User: The target is an XRE family transcriptional regulator from Clostridia, possibly a single domain of it.

Target sequence: MKREKLITLRKKSNLTQVQVADMVAINRSHYGFIENGERNPSFEVAHKISDAFGVTIEEAFPEEIFFGNRCYIKKQESA

Starting minibinder: QASPEEIAEEAIEELEEMLEELEEAAEEDAESEEIDEAMFSLYGALSRLRRTARLTRRQRRRIRRLYRRLIRLARYVDRRRARRRRQ

A model of the two together, with the target as the first chain:
Amino acid sequence: MKREKLITLRKKSNLTQVQVADMVAINRSHYGFIENGERNPSFEVAHKISDAFGVTIEEAFPEEIFFGNRCYIKKQESA
Amino acid sequence: QASPEEIAEEAIEELEEMLEELEEAAEEDAESEEIDEAMFSLYGALSRLRRTARLTRRQRRRIRRLYRRLIRLARYVDRRRARRRRQ
């Protein structure tokens, strides 16, 4: 599933995928896979991308942050 | 009945403990995808706490320190993974 928020942020910034990849020092194809939803970012990569766009990780990667943080923590506890 | 500040204090302490456990887990197995999932979860919990809780000035400082500590851990994990890939 494509990460529509990332696509919107990049286009608003008038940046190509290559330019974003260069800004955050990751492989060009790596950024493309993340934006396309084929690869999940590490936390540090997500942080770098968000920083490059001047937004929070919540804004750039809402799917990774997903609500119910207390419930998510309890789920991990039971595992 | 716990005040908002007391409720926030307990939440901050819990997140601090989780971060400490995560730092230990990352030392043992930096490659695990569960490490990143936990980092995202901690970040989200800190963000929610910062937005929704009534916090003292001291508590806001502790949350900022936890954010910085989490980012530092993420960089450490990423660098460690990169070294393994090259070897």

All structures and binding outcomes here are computed from modelled interfaces, not measured.

The binder's Met39, in helix 2, packs against target Phe43. How should Met39Tyr rank against the starting design in predicted binding?

Reply: Far below it. The mutant has no reliable pose. A rigid aromatic ring probably fits against target Phe43 less easily than flexible methionine.

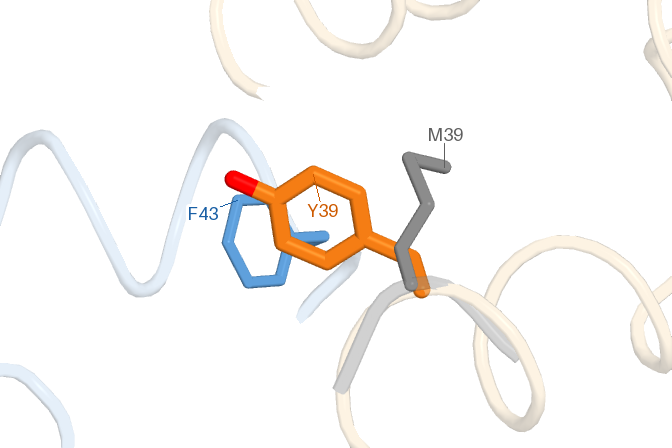
Met39Tyr overlaid on the earlier pose beside target Phe43, with the old side chain gray, the new one orange and target residues blue. These views use one predicted model apiece and draw its polar contacts as dashes; a bond that most other predictions lack is treated as absent in the text.

User: Binder Ser47 grazes target Glu58, while Arg75, in helix 3, packs and forms a salt bridge with target Glu44. Is Ser47Asp/Arg75Ile predicted to engage the target more strongly?

Reply: No, much less strongly, and the model cannot place it confidently. Aspartate may repel target Glu58, and isoleucine cannot keep the salt bridge. Either could be responsible.

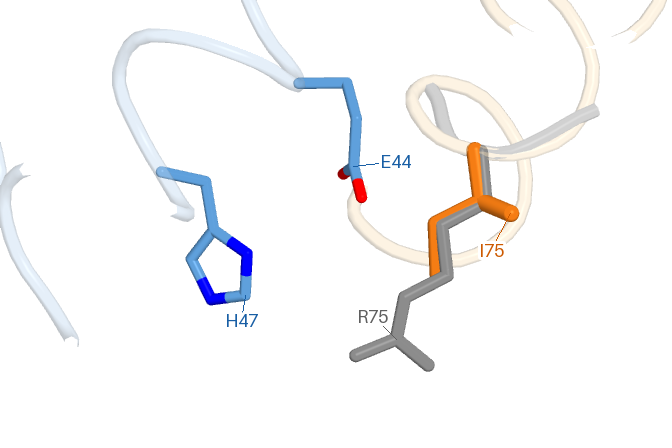
Arg75Ile on the earlier pose, with target Glu44 and His47.

User: Binder Leu70, in helix 3, rests against target Phe43. Assess whether Leu70Tyr damages predicted binding.

Reply: It does, severely, leaving no dependable pose. As at binder position 39, tyrosine may be too bulky or polar beside that target ring.

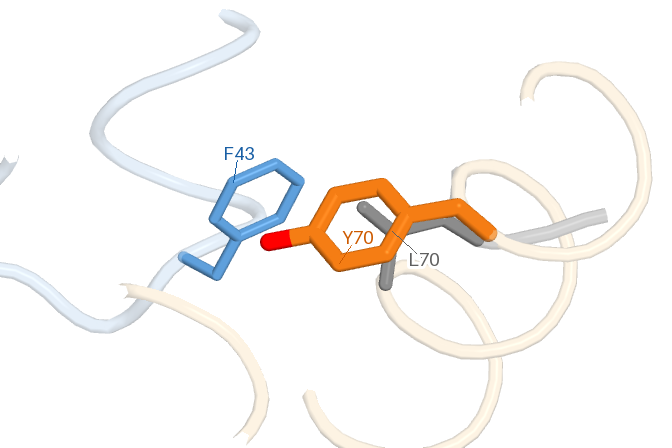
Leu70Tyr on the earlier pose, with target Phe43.

User: Binder Glu9, in helix 1, and Ala45, in helix 2, have no steady target contact, while Glu37 brushes target Tyr72. Where does Glu9Gln/Glu37Asp/Ala45Asn rank?

Reply: Far below the running best in the predictions, with its placement uncertain. The contacts don't explain this, though aspartate and asparagine could weaken helix 2.

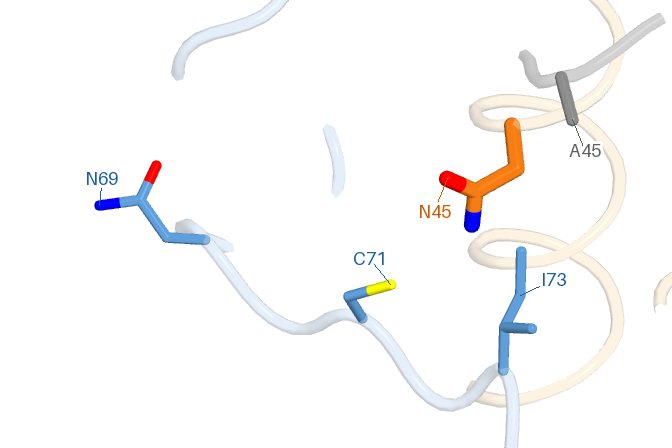
Ala45Asn, with target Asn69, Cys71 and Ile73.

User: In binder helix 2, Gly44 grazes target Ile65, Ala45 has no steady partner, and Arg48 grazes target Asn69. Should Gly44Val/Ala45Ser/Arg48Thr bind more strongly?

Reply: No, predicted binding is weaker, and no convincing pose emerges. Valine might crowd target Ile65 where glycine leaves room, but its effect isn't isolated.

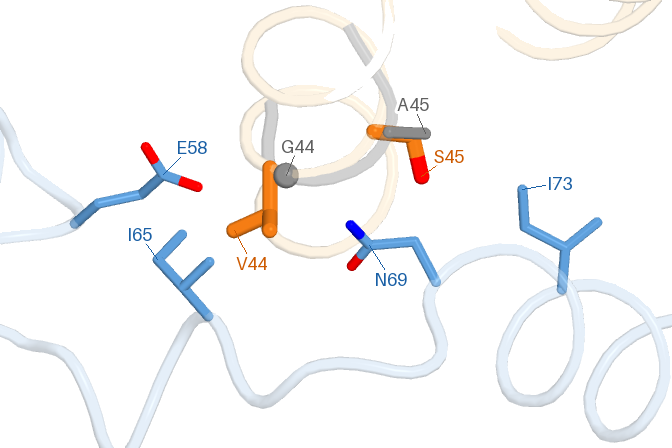
Gly44Val/Ala45Ser on the earlier pose, with target Glu58, Ile65, Asn69 and Ile73.

User: Binder Asp36, in helix 2, packs against target Ser42 and hydrogen-bonds to the backbone of target Phe43. Does Asp36Ile damage modelled binding?

Reply: It does. Isoleucine still meets target Ser42, but its hydrocarbon side chain cannot accept the hydrogen bond, which likely explains the loss.

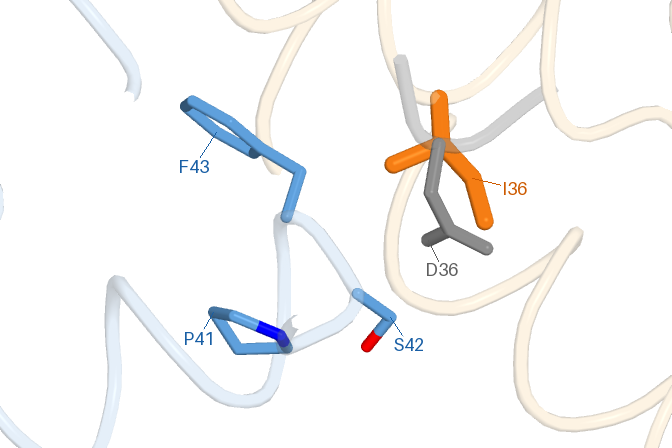
Asp36Ile, with target Pro41, Ser42 and Phe43.

User: How does Asp36Leu/Arg48Tyr rank, replacing that same aspartate and the arginine that skims target Asn69?

Reply: Far below the running best, by prediction, without a trustworthy pose. Leucine also cannot make the backbone hydrogen bond, and the tyrosine may add to the cost.

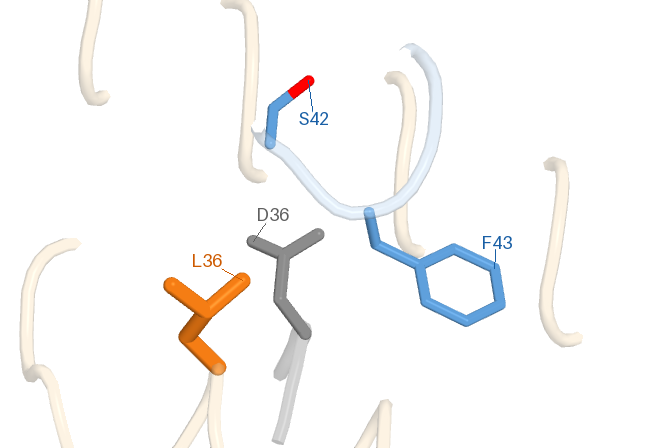
Asp36Leu, with target Ser42 and Phe43.

User: Binder Glu14, in helix 1, forms a salt bridge with target Arg70, and Arg75 with target Glu44. Binder Tyr43, in helix 2, lies against target Phe43, Ile57 and Ile65. Will Glu14Asp/Tyr43Phe/Arg75Trp strengthen predicted binding?

Reply: No, it weakens it greatly, and the pose is unresolved. Tryptophan cannot pair with target Glu44, the shorter aspartate may miss target Arg70, and phenylalanine lacks a hydroxyl. Their effects can't be separated.

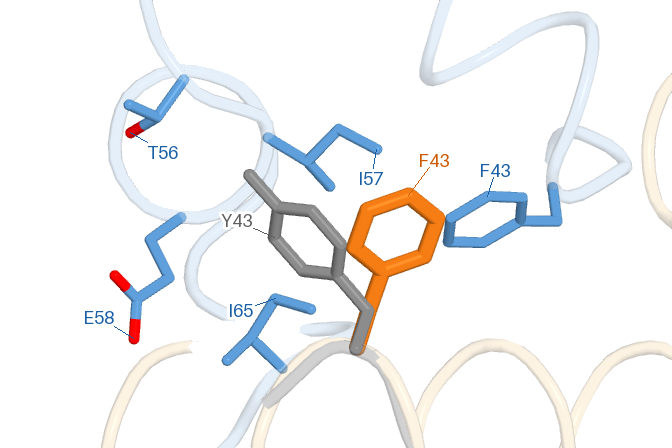
Tyr43Phe on the earlier pose, with target Phe43, Thr56, Ile57, Glu58 and Ile65.

User: Binder Asp36 holds the backbone of target Phe43, and Met39 touches its ring. Assess whether Asp36Met/Met39Asp harms expected binding.

Reply: It does, badly, with no reliable placement. The swap probably mismatches both sites, putting a nonpolar group by the backbone and a charge by the ring.

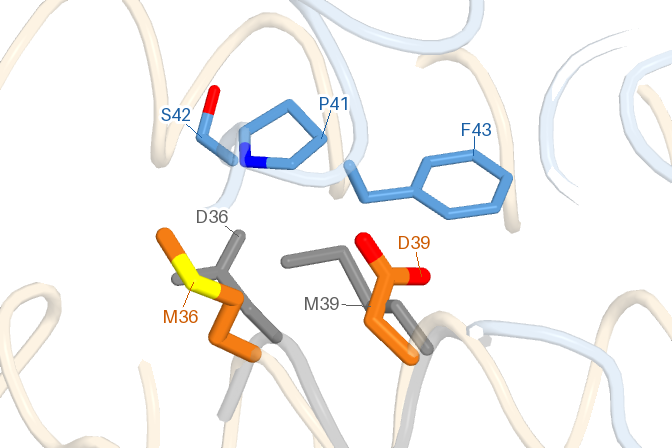
Asp36Met/Met39Asp on the earlier pose, with target Pro41, Ser42 and Phe43.

User: Binder Ser41, in helix 2, lightly touches target Asn69, Tyr72 and Ile73. Met39 meets target Phe43, and Arg48 grazes target Asn69. How does Met39Ile/Ser41Asp/Arg48His rank?

Reply: Far below the running best in the model, which finds no firm pose. Branched isoleucine may fit less well than methionine, though the other replacements could matter as much.

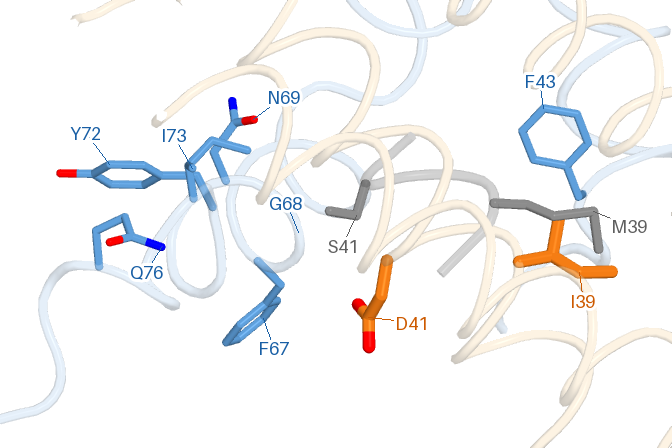
Ser41Asp/Met39Ile, with target residues including Phe43, Asn69, Tyr72 and Ile73.

User: Will Ser41Gln alone, at that lightly touching serine, give stronger predicted binding?

Reply: Yes, and this mutant becomes the running best. The pose shifts, and Gln41 packs against target Tyr72. Its longer, uncharged side chain probably reaches surface that serine only brushes.

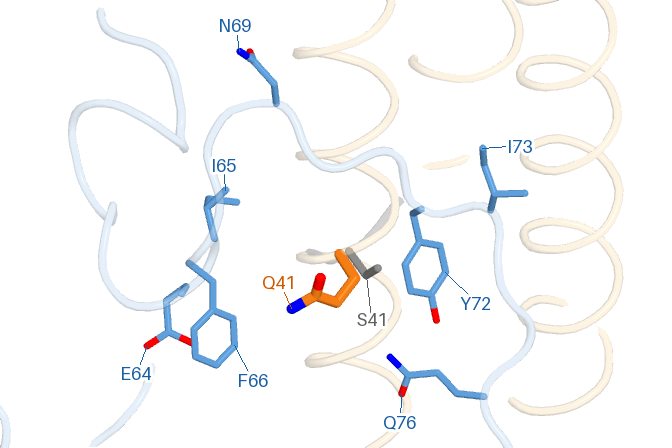
Ser41Gln, with target residues including Asn69, Tyr72 and Ile73.

User: In the binder, Ser47 grazes target Glu58, nearby Leu49 has no steady contact, and Ala74, in helix 3, packs against target Phe43 and Glu44. Does Ser47Val/Leu49Ile/Ala74Gly damage predicted binding?

Reply: It doesn't; binding is expected to improve, and all three replacements are carried forward. Val47 packs against target Glu58, Ile49 stays off the interface, and Gly74 only skims alanine's former partners. Valine may add useful packing and glycine may ease the approach, but neither is tested alone.

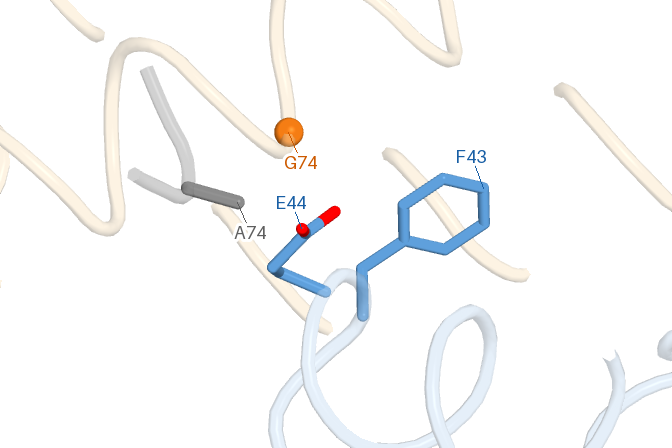
Ala74Gly, with target Phe43 and Glu44.

User: Binder Gln41 now rests on target Cys71. Binder Tyr43 packs against target Phe43, Ile57, Glu58 and Ile65, and hydrogen-bonds to that glutamate. Where does Gln41Ser/Tyr43Leu rank?

Reply: Below the running best in predicted binding. Ser41 hydrogen-bonds to the backbone of target Ile73. Leu43 keeps the three hydrophobic partners but loses target Glu58. That loss may matter, although the mutant also undoes the helpful glutamine.

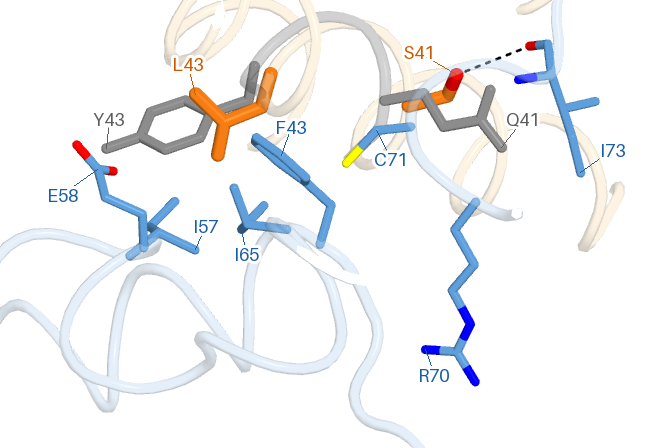
Tyr43Leu/Gln41Ser, with target residues including Phe43, Ile57, Glu58, Ile65, Cys71 and Ile73.

User: Binder Ile7, in helix 1, and Ala82, in helix 3, have no steady target contacts. Should Ile7Gln/Ala82Gln engage the target more strongly?

Reply: Yes, according to the prediction, making it the new running best. Neither glutamine contacts the target steadily, but binder Val47 gains packing against target Phe66. Any benefit seems indirect, and the contacts don't show how it arises.

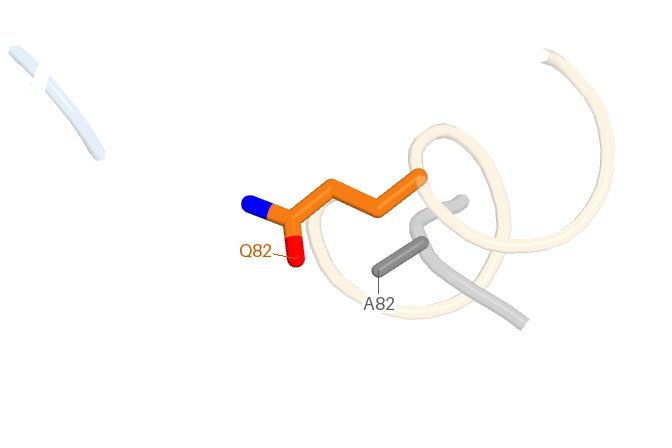
Ala82Gln, with no target residue close enough to draw.

User: Binder Leu22, in helix 1, has no steady target contact, Arg48 now grazes target Ile65, and Ile71, in helix 3, packs against target Phe43 and His47. Assess whether Leu22Phe/Arg48Lys/Ile71Thr damages modelled binding.

Reply: It does, heavily, and no dependable pose remains. Smaller, polar threonine may cover the target's rings poorly, though phenylalanine could also disturb the binder's fold.

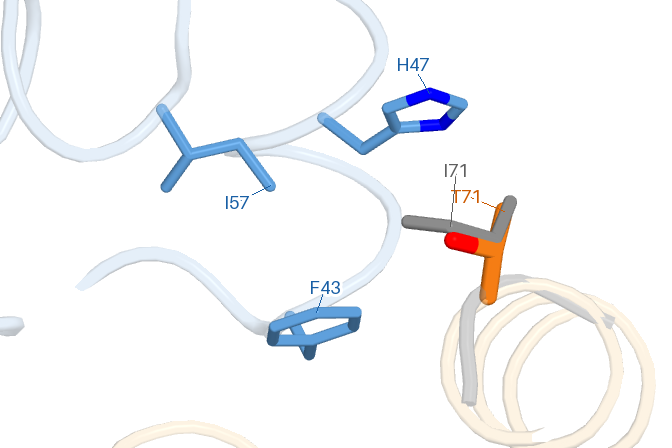
Ile71Thr on the earlier pose, with target Phe43, His47 and Ile57.

User: Gln1, at the binder's tip, has no steady contact, and Arg48 just reaches target Ile65. How does Gln1His/Arg48Met rank?

Reply: About level in predicted binding, so the running best stays. His1 has no steady partner, Met48 packs against target Phe66, and binder Arg50 gains a salt bridge with target Glu58. The added contacts bring no clear benefit.

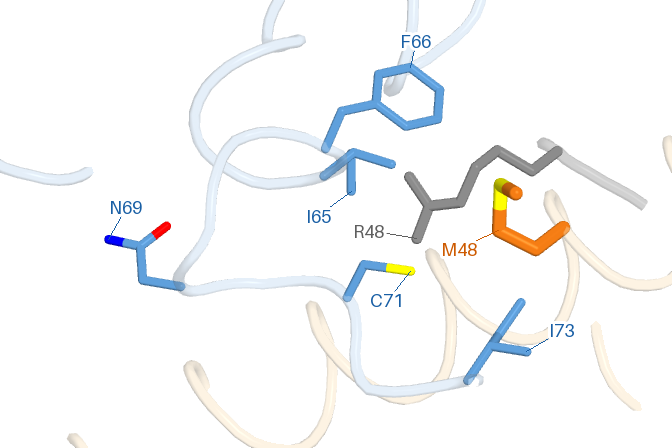
Arg48Met, with target Ile65, Phe66, Asn69, Cys71 and Ile73.

User: Binder Glu17, in helix 1, has no steady contact. Phe40, in helix 2, packs against target Ser42, Phe43, Ala46 and Glu64, while Tyr43 spans the hydrophobic patch and bonds to target Glu58. Will Glu17Ala/Phe40Leu/Tyr43Phe strengthen predicted binding?

Reply: No, it is much weaker, with no confident placement. Leucine may underfill the space left by Phe40, and phenylalanine cannot make tyrosine's hydrogen bond. Neither effect is isolated.

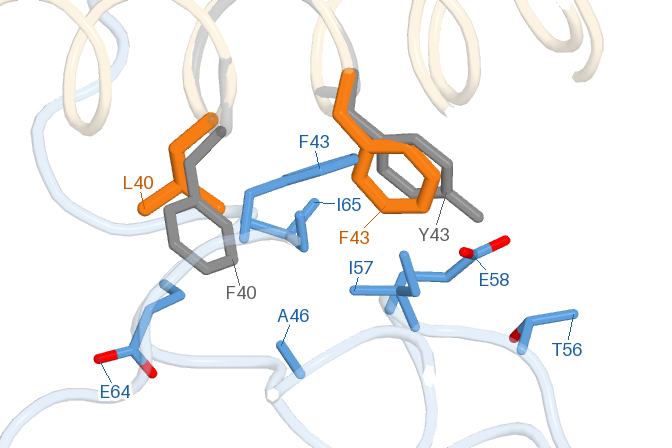
Phe40Leu/Tyr43Phe on the earlier pose, with target residues including Phe43, Ala46, Ile57, Glu58, Glu64 and Ile65.

User: Binder Pro4, in helix 1, lacks steady contacts, and Arg48 still skims target Ile65. Does Pro4Glu/Arg48Met harm expected binding?

Reply: It doesn't; predicted binding holds about steady, and the running best stays. Glu4 has no steady partner, and Met48 again meets target Phe66. Binder position 48 therefore seems not to need a charge.

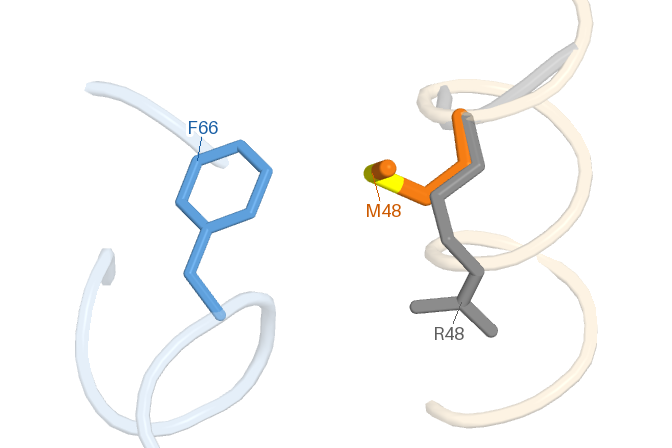
Arg48Met beside target Phe66, with the old binder overlaid on the new pose.

User: Which design is best overall, and what does this target want?

Reply: The best carries Ile7Gln/Ser41Gln/Ser47Val/Leu49Ile/Ala74Gly/Ala82Gln. It has a confidently modelled interface and is predicted to bind far better than the start.

Its sequence is: QASPEEQAEEAIEELEEMLEELEEAAEEDAESEEIDEAMFQLYGALVRIRRTARLTRRQRRRIRRLYRRLIRLGRYVDRRRQRRRRQ

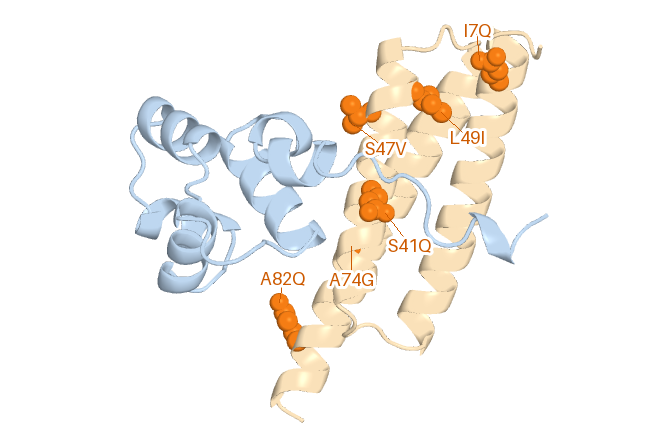
The final complex, with the target pale blue, the binder pale orange and the changed side chains as orange spheres.

The predictions favor close hydrophobic packing around target Phe43 from binder helices 2 and 3: aliphatic Met39, Leu70 and Ile71, and aromatic Phe40 and Tyr43. Binder Tyr43 also covers target Ile57 and Ile65, and compact Val47 reaches target Glu58 and Phe66.

Around that core, they favor matched polar groups. Binder Asp36 accepts a hydrogen bond from the backbone of target Phe43, Tyr43 and Arg51 engage target Glu58, and Arg75 pairs with target Glu44, which binder Asp78 also touches. Glutamine is preferred to serine at binder position 41, although its contacts vary between models.

On single replacements, the predictions argue against tyrosine at binder positions 39 and 70 and against a hydrophobic side chain in place of Asp36. Replacing binder Phe40, Tyr43, Ile71 or Arg75 also looks risky, though that evidence comes only from combined mutants.